Designing a minibinder against a bacterial nucleotide hydrolase

The target is a putative bacterial 2'-deoxynucleoside 5'-phosphate N-hydrolase 1: MKIYFSGAISGGRQRQPLYQRMVAFLKDMGEEVLSEHVAHAQVLQQEAQLSAAEIFRRDLSLVASSDGLLAEVSTPSLGVGYEIAIALQHRRPVLCLCEQGIFLTRMLTGNPDPNLAVRFYAQEAEWQEEIRRFHRRLYDNQPVSSG

The starting binder has 63 residues in three helices: SVDLFKVLAMAYAMTYEAYLQYGEENPAIRKEYEDFSEFFAPVLEYARKNYPEEYEFFMRLLQ

Modelled complex:
């Protein structure tokens, strides 16, 4: 399955090691991860050589081609919000993971879209279990041929 | 379309939250929010007139 990973690039890269662990966990489950570059320490430097339009088109195309989206939303971001909404418009399963105790916009927690799951975690084992649950959901709903 | 409004409304909610949390110490986040807010204002006014239920739902959730 192709999973788009979404996480904040700006706003302080303090969660970058967490993004790396989440991407590694997905890969260990046998998934192809789109946009794993968000977990890279040098993503801001890498993207400085692209125009904003080139970055936008790349990311939109990757979201549209994905089978599901995993977003780490503890650090809020314009781009993460856009990517979540685009995945939902394409009727893709979306999992949003947020650190427990962080305020999360009601545009996510109050969103009735059946494809959207919002989950809070305090420990690594908790977000690992939520990713496993998300993974099982993707495969249970997988079409016979993935076009 | 109402689908475009929903996408832009989600993006706005996330950048608004980023601005509230980091806007004072992060000029890039502040500028991103300010630029998107200026862009989004006419979109929001259009939604108020043409998609009043979705507009009211968005406004309740943003509070």
């Amino acid at each position: 399955m192709k999973i788009y990973f979404s996480g904040a690039i700006s706003g302080g890269r303090q969660r970058q090691p967490l993004y790396q662990r989440m991407v590694a966990f997905l890969k260990d489950m046998g998934e192809e991860v789109l946009s794993e570059h968000v977990a890279h320490a040098q993503v801001l430097q890498q993207e400085a050589q692209l125009s904003a339009a080139e970055i936008f088109r790349r990311d939109l195309s990757l979201v549209a081609s994905s089978d599901g989206l995993l977003a780490e939303v503890s650090t809020p971001s314009l781009g993460v919000g856009y990517e979540i909404a685009i995945a939902l418009q394409h009727r893709r399963p979306v999992l949003c993971l947020c650190e427990q105790g962080i305020f999360l916009t009601r545009m996510l927690t109050g969103n009735p879209d059946p494809n959207l799951a919002v989950r809070f975690y305090a420990q690594e084992a908790e977000w690992q279990e939520e990713i496993r649950r998300f993974h099982r959901r993707l495969y249970d709903n997988q079409p016979v041929s993935s076009g | 379309s109402v689908d475009l409004f929903k996408v832009l409304a989600m993006a706005y909610a996330m950048t608004y939250e980023a601005y509230l949390q980091y806007g004072e110490e992060n000029p890039a986040i502040r500028k991103e929010y300010e630029d998107f807010s200026e862009f989004f204002a006419p979109v929001l006014e259009y939604a108020r007139k043409n998609y009043p239920e979705e507009y009211e739902f968005f406004m309740r959730l943003l509070q």

The site is largely hydrophobic. Binder helix 1 lies against the target's helical residues from L78 to Q89 and the loop at P76. Helix 2 meets target L78, while helix 3 and the C terminus reach target R106 and M107.

All structures here are predicted, and the binding outcomes are computed from them rather than measured. Each variant mutates the baseline, the best design so far.

1. A9L/I29M has a negative predicted effect. In helix 1, leucine turns a marginal contact with target M107 into real packing, while in helix 2 methionine rests on target G11 as isoleucine did. The contacts do not explain the decline, and the baseline stays.

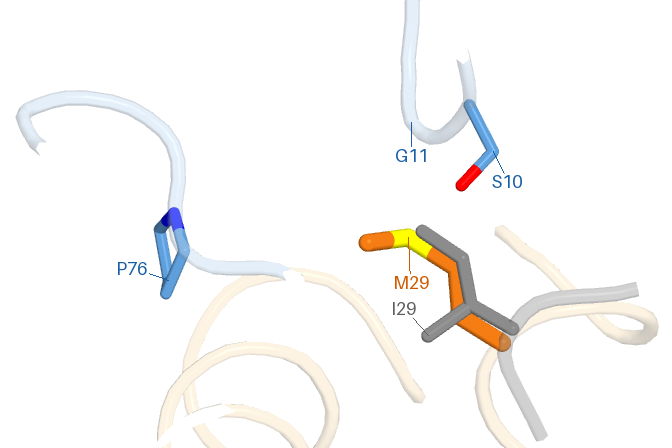
I29M near target S10, G11 and P76, with the old side chain gray, the new one orange and target residues blue. Dashes in these pictures mark polar contacts in a single prediction; the discussion ignores those that don't recur across predictions.

2. For E32P/L61Y, the predicted effect is strongly negative, and no reliable pose emerges. Binder E32 had packed on target L78, and L61 on target R106 and M107, with a backbone hydrogen bond to R106. Proline may disrupt helix 2, and tyrosine may be too bulky for the leucine's place.

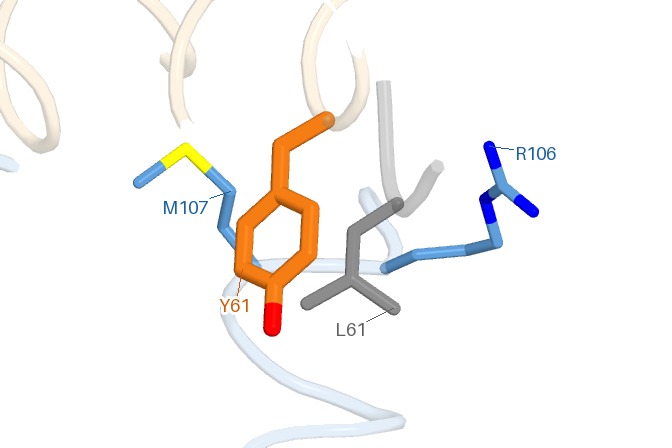
L61Y beside target R106 and M107.

3. V7W/E17W also gives a strongly negative predicted effect. Binder V7 had fitted against target Y82, A85, I86 and Q89, and E17 against target P76 and F103. The binder can no longer be placed with confidence, perhaps because one or both tryptophans crowd helix 1 off the surface.

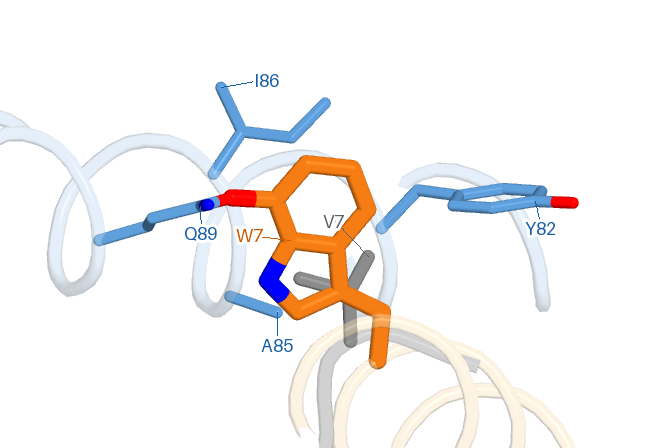
V7W with target Y82, A85, I86 and Q89.

4. The predicted effect of A18N/L61Y is strongly negative, with an uncertain pose. Asparagine puts a polar group where binder A18 touched target P76. Both variants containing L61Y lose their pose, which casts suspicion on the tyrosine, although it is never tested alone.

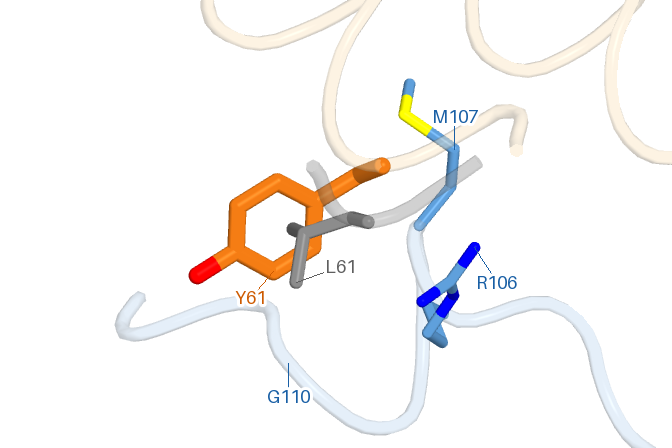
L61Y with target R106, M107 and G110.

5. With M10K/A13K, the predicted effect is again strongly negative. Binder M10 had lain among target G81, A85, M107 and L108, with A13 also on M107. No dependable pose remains, plausibly because burying charged lysines against this nonpolar patch costs them their contact with water.

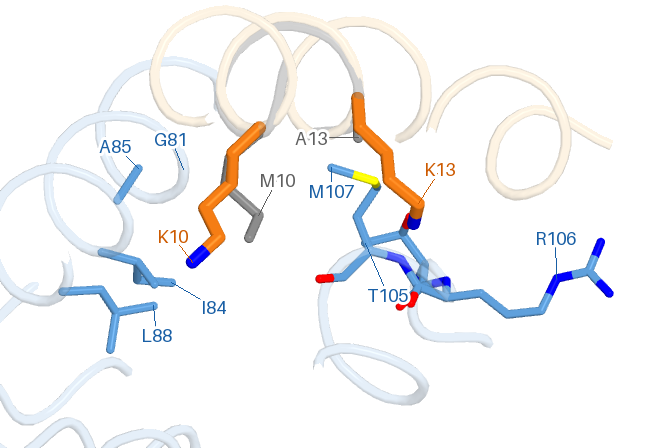
M10K/A13K laid onto the earlier design's pose, near target G81, A85, R106 and M107.

6. D3Q/E17R is about neutral in its predicted effect. Binder Q3 keeps its packing on target Q89 and adds a backbone hydrogen bond to it. R17 retains target P76 and F103 and reaches T105, but binder L61 loses its hydrogen bond to target R106. Gains and losses may cancel, and the baseline is unchanged.

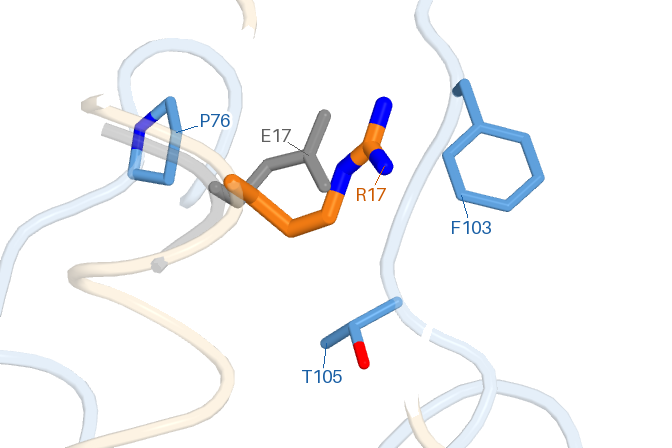
E17R beside target P76, F103 and T105.

7. E17A/F57M has a positive predicted effect. Binder A17 keeps target P76 but gives up F103, and in helix 3, M57 makes no consistent contact where phenylalanine grazed target G110 and P112. Contacts alone do not explain the gain, though alanine favors a helix and removes a charge beside nonpolar residues. Both mutations enter the baseline.

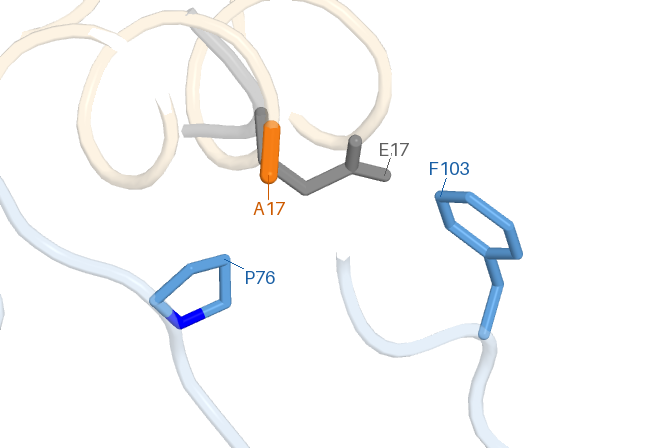
E17A beside target P76 and F103.

8. For N26D/E32D, the predicted effect is negative. Binder loop residue 26, which only brushed target G11, now forms a salt bridge with target R13. However, the shorter D32 scarcely reaches target L78, and binder L61 loses its hydrogen bond to target R106. These losses may outweigh the new charge pair, and the variant is dropped.

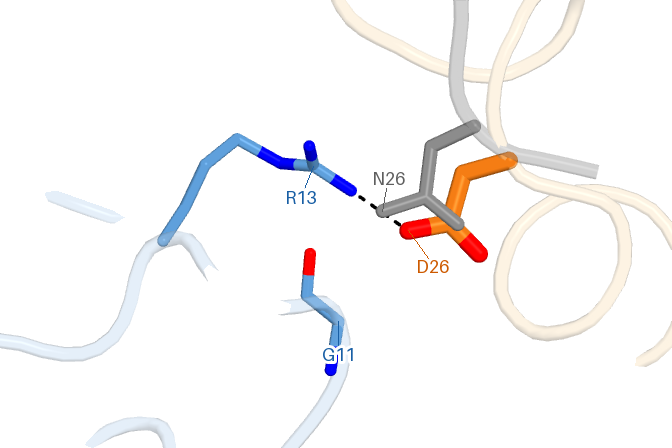
N26D with target G11 and R13.

9. Y22L/F36A produces a strongly negative predicted effect. Binder position 22, in helix 1, touches the target only lightly with either residue. The clearer change is in helix 2, where alanine loses the packing of F36 on target L78. The ring probably helps cover that leucine and may also support the binder's own fold.

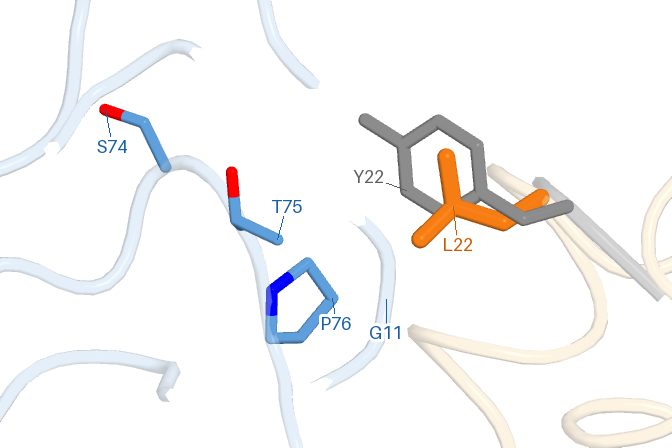
Y22L near target G11, S74, T75 and P76.

10. The predicted effect of V7A/Y22S is roughly neutral, so the baseline stands. Binder A7 keeps only target Y82 from valine's contacts, and S22 loses tyrosine's faint touch on target T75 and P76. New contacts may compensate, including a hydrogen bond from binder Q21 to the backbone of target S74. Tolerance of serine at 22 also points toward F36A as the problem in variant 9.

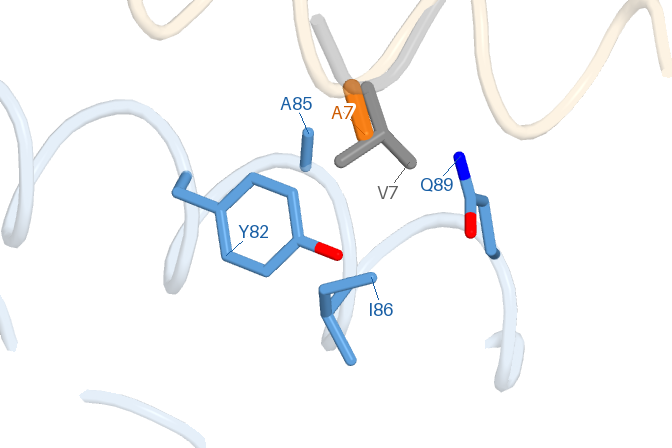
V7A with target Y82, A85, I86 and Q89.

11. With L4F/L62P, the predicted effect is strongly negative and the pose becomes unreliable. Binder L4 had no stable target contact and L62 only grazed target R106, so lost contacts explain little. Proline may distort the end of helix 3, next to the hydrogen bonds that binder L61 and Q63 make to target R106.

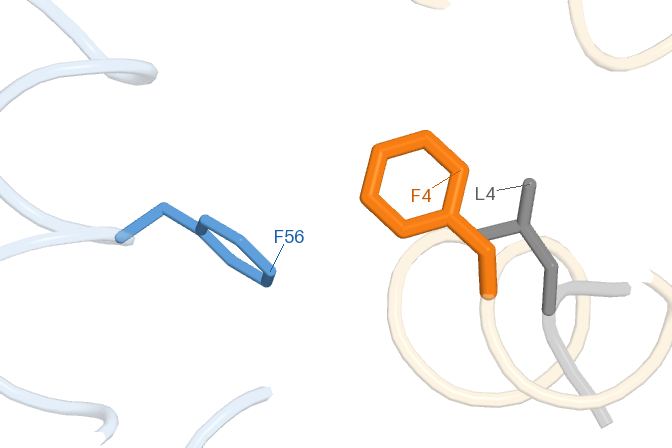
L4F shown with target F56.

12. V7S/A11I has a strongly negative predicted effect, leaving no trustworthy pose. Both binder positions had packed on target Y82. Since alanine is tolerated at 7, smaller size alone is an unlikely cause. Serine's polarity, or a branched isoleucine crowding the space of A11, is more plausible.

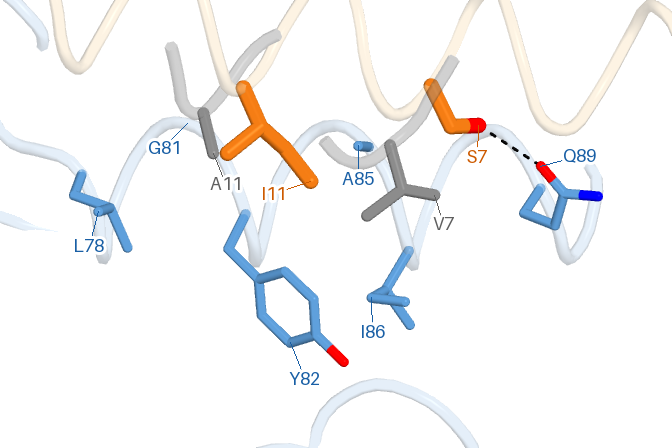
V7S/A11I facing target L78, G81, Y82, A85, I86 and Q89.

13. For D3G/N26D, the predicted effect is positive. Binder G3 trades aspartate's packing on target Q89 for a backbone hydrogen bond, and D26 again pairs with target R13. This time E32 is retained, suggesting that E32D was the liability in variant 8. The credit cannot be divided, and both mutations join the baseline.

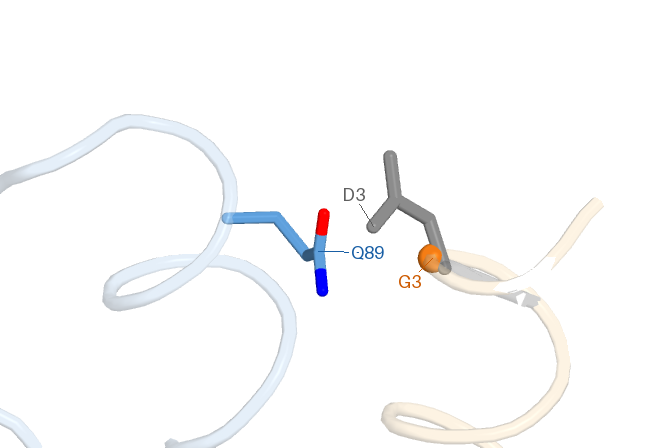
D3G beside target Q89.

14. L8N/T15S yields a positive predicted effect. In helix 1, L8 had no lasting target contact, whereas N8 hydrogen-bonds to target Y82, whose hydroxyl offers a polar partner on a hydrophobic face. Binder S15 packs on target L78 as threonine did. The new bond is a plausible source of the gain, and the pair is carried forward.

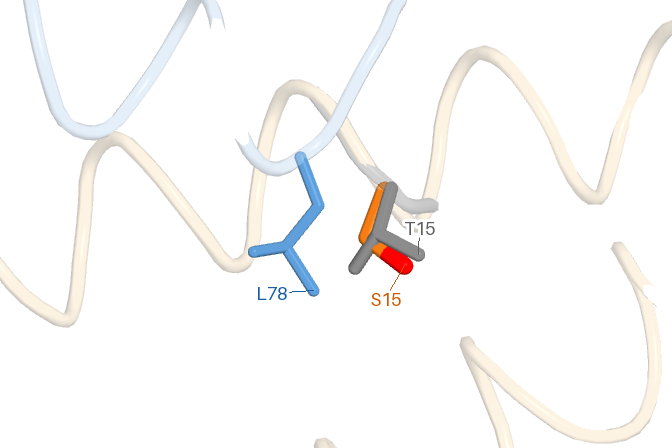
T15S against target L78.

15. The predicted effect of K6W/Q21V is negative. Binder K6 had only skimmed target A85, and tryptophan now packs on target M107, but the shorter V21 loses glutamine's contact with target P76. As in variant 1, extra packing on M107 comes without a net gain, and the baseline is kept.

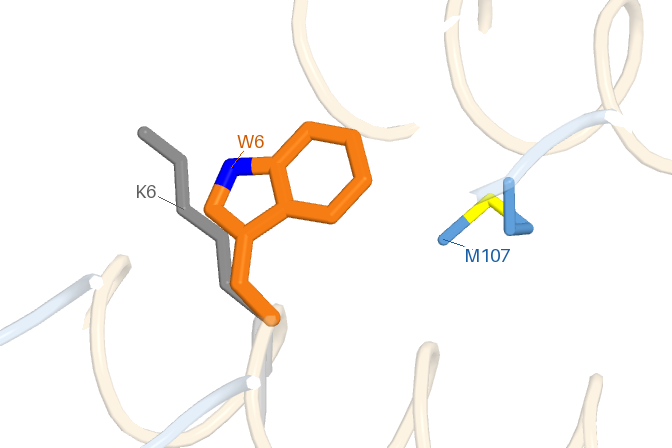
K6W beside target M107, with the old binder laid onto the new pose.

16. With G3T/M14Q, the predicted effect is strongly negative. Binder T3 packs on target Q89 but loses the backbone hydrogen bond. Q14 keeps target P76 and G81 and adds S77, yet loses methionine's contacts with target V73, V80 and L108. A polar amide probably fills this hydrophobic pocket poorly.

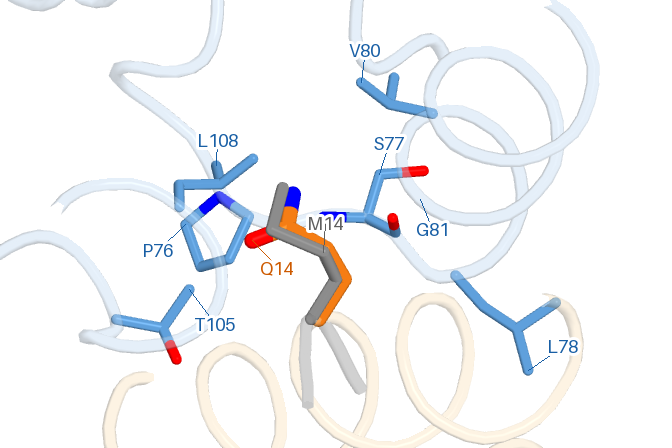
M14Q among target P76, S77, L78, V80, G81, T105 and L108.

17. N8V/S15H has a strongly negative predicted effect, with no convincing pose. Valine cannot make the side-chain hydrogen bond to target Y82, but earlier baselines held their pose with leucine here. Histidine may therefore be the larger problem, crowding target L78 where serine and threonine both fit.

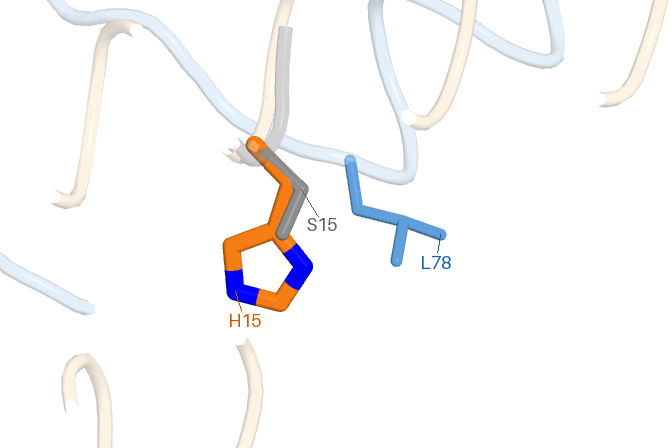
S15H beside target L78.

18. For M10L/A11F, the predicted effect is strongly negative, and the pose is again uncertain. Branched leucine may fit less well than flexible methionine against target G81, A85, M107 and L108. Phenylalanine adds a ring where binder A11 sat close against target L78 and Y82. As with A11I, crowding is a likely explanation.

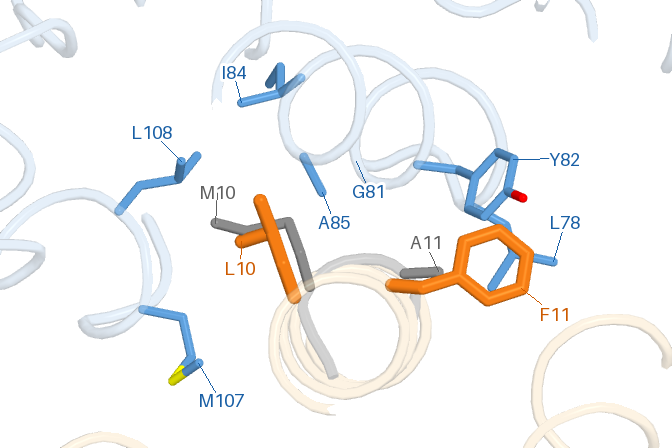
M10L/A11F facing target L78, G81, Y82, A85, M107 and L108.

The best design is variant 14, carrying D3G/L8N/T15S/E17A/N26D/F57M, with a confidently modelled interface and predicted binding far better than the start: SVGLFKVNAMAYAMSYAAYLQYGEEDPAIRKEYEDFSEFFAPVLEYARKNYPEEYEMFMRLLQ

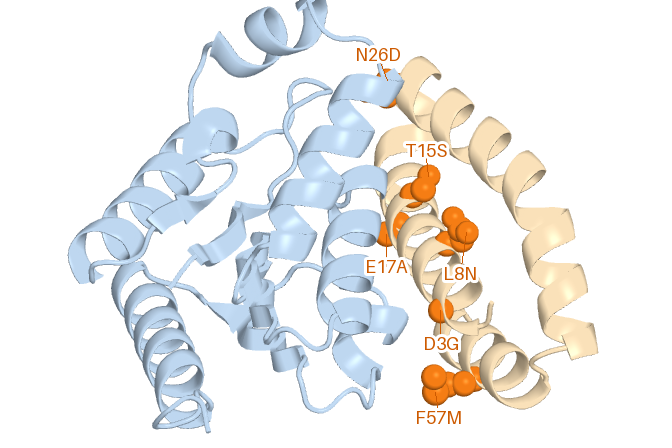
The final complex, with the target pale blue, the binder pale orange and side chains that differ from the start as orange spheres.

The predictions favor a closely fitting helix 1, with methionines at binder positions 10 and 14 filling the nonpolar surface around target V80, G81, M107 and L108. Around them they favor compact residues: valine or alanine at 7, alanine at 11, 13, 17 and 18, and serine or threonine at 15. Binder E32 and F36 cover target L78, while F58 and L61 pack on target M107.

The favored polar contacts are binder N8 with target Y82, D26 with target R13, and backbone hydrogen bonds from G3 to target Q89 and from L61 and Q63 to target R106. The predictions argue against bulk at 7, 11, 15 and 61, charged or polar replacements for the two methionines, shorter side chains at 32 and 36, and proline in the helices. Because every mutation is tested with a partner, these single-position preferences remain inferences.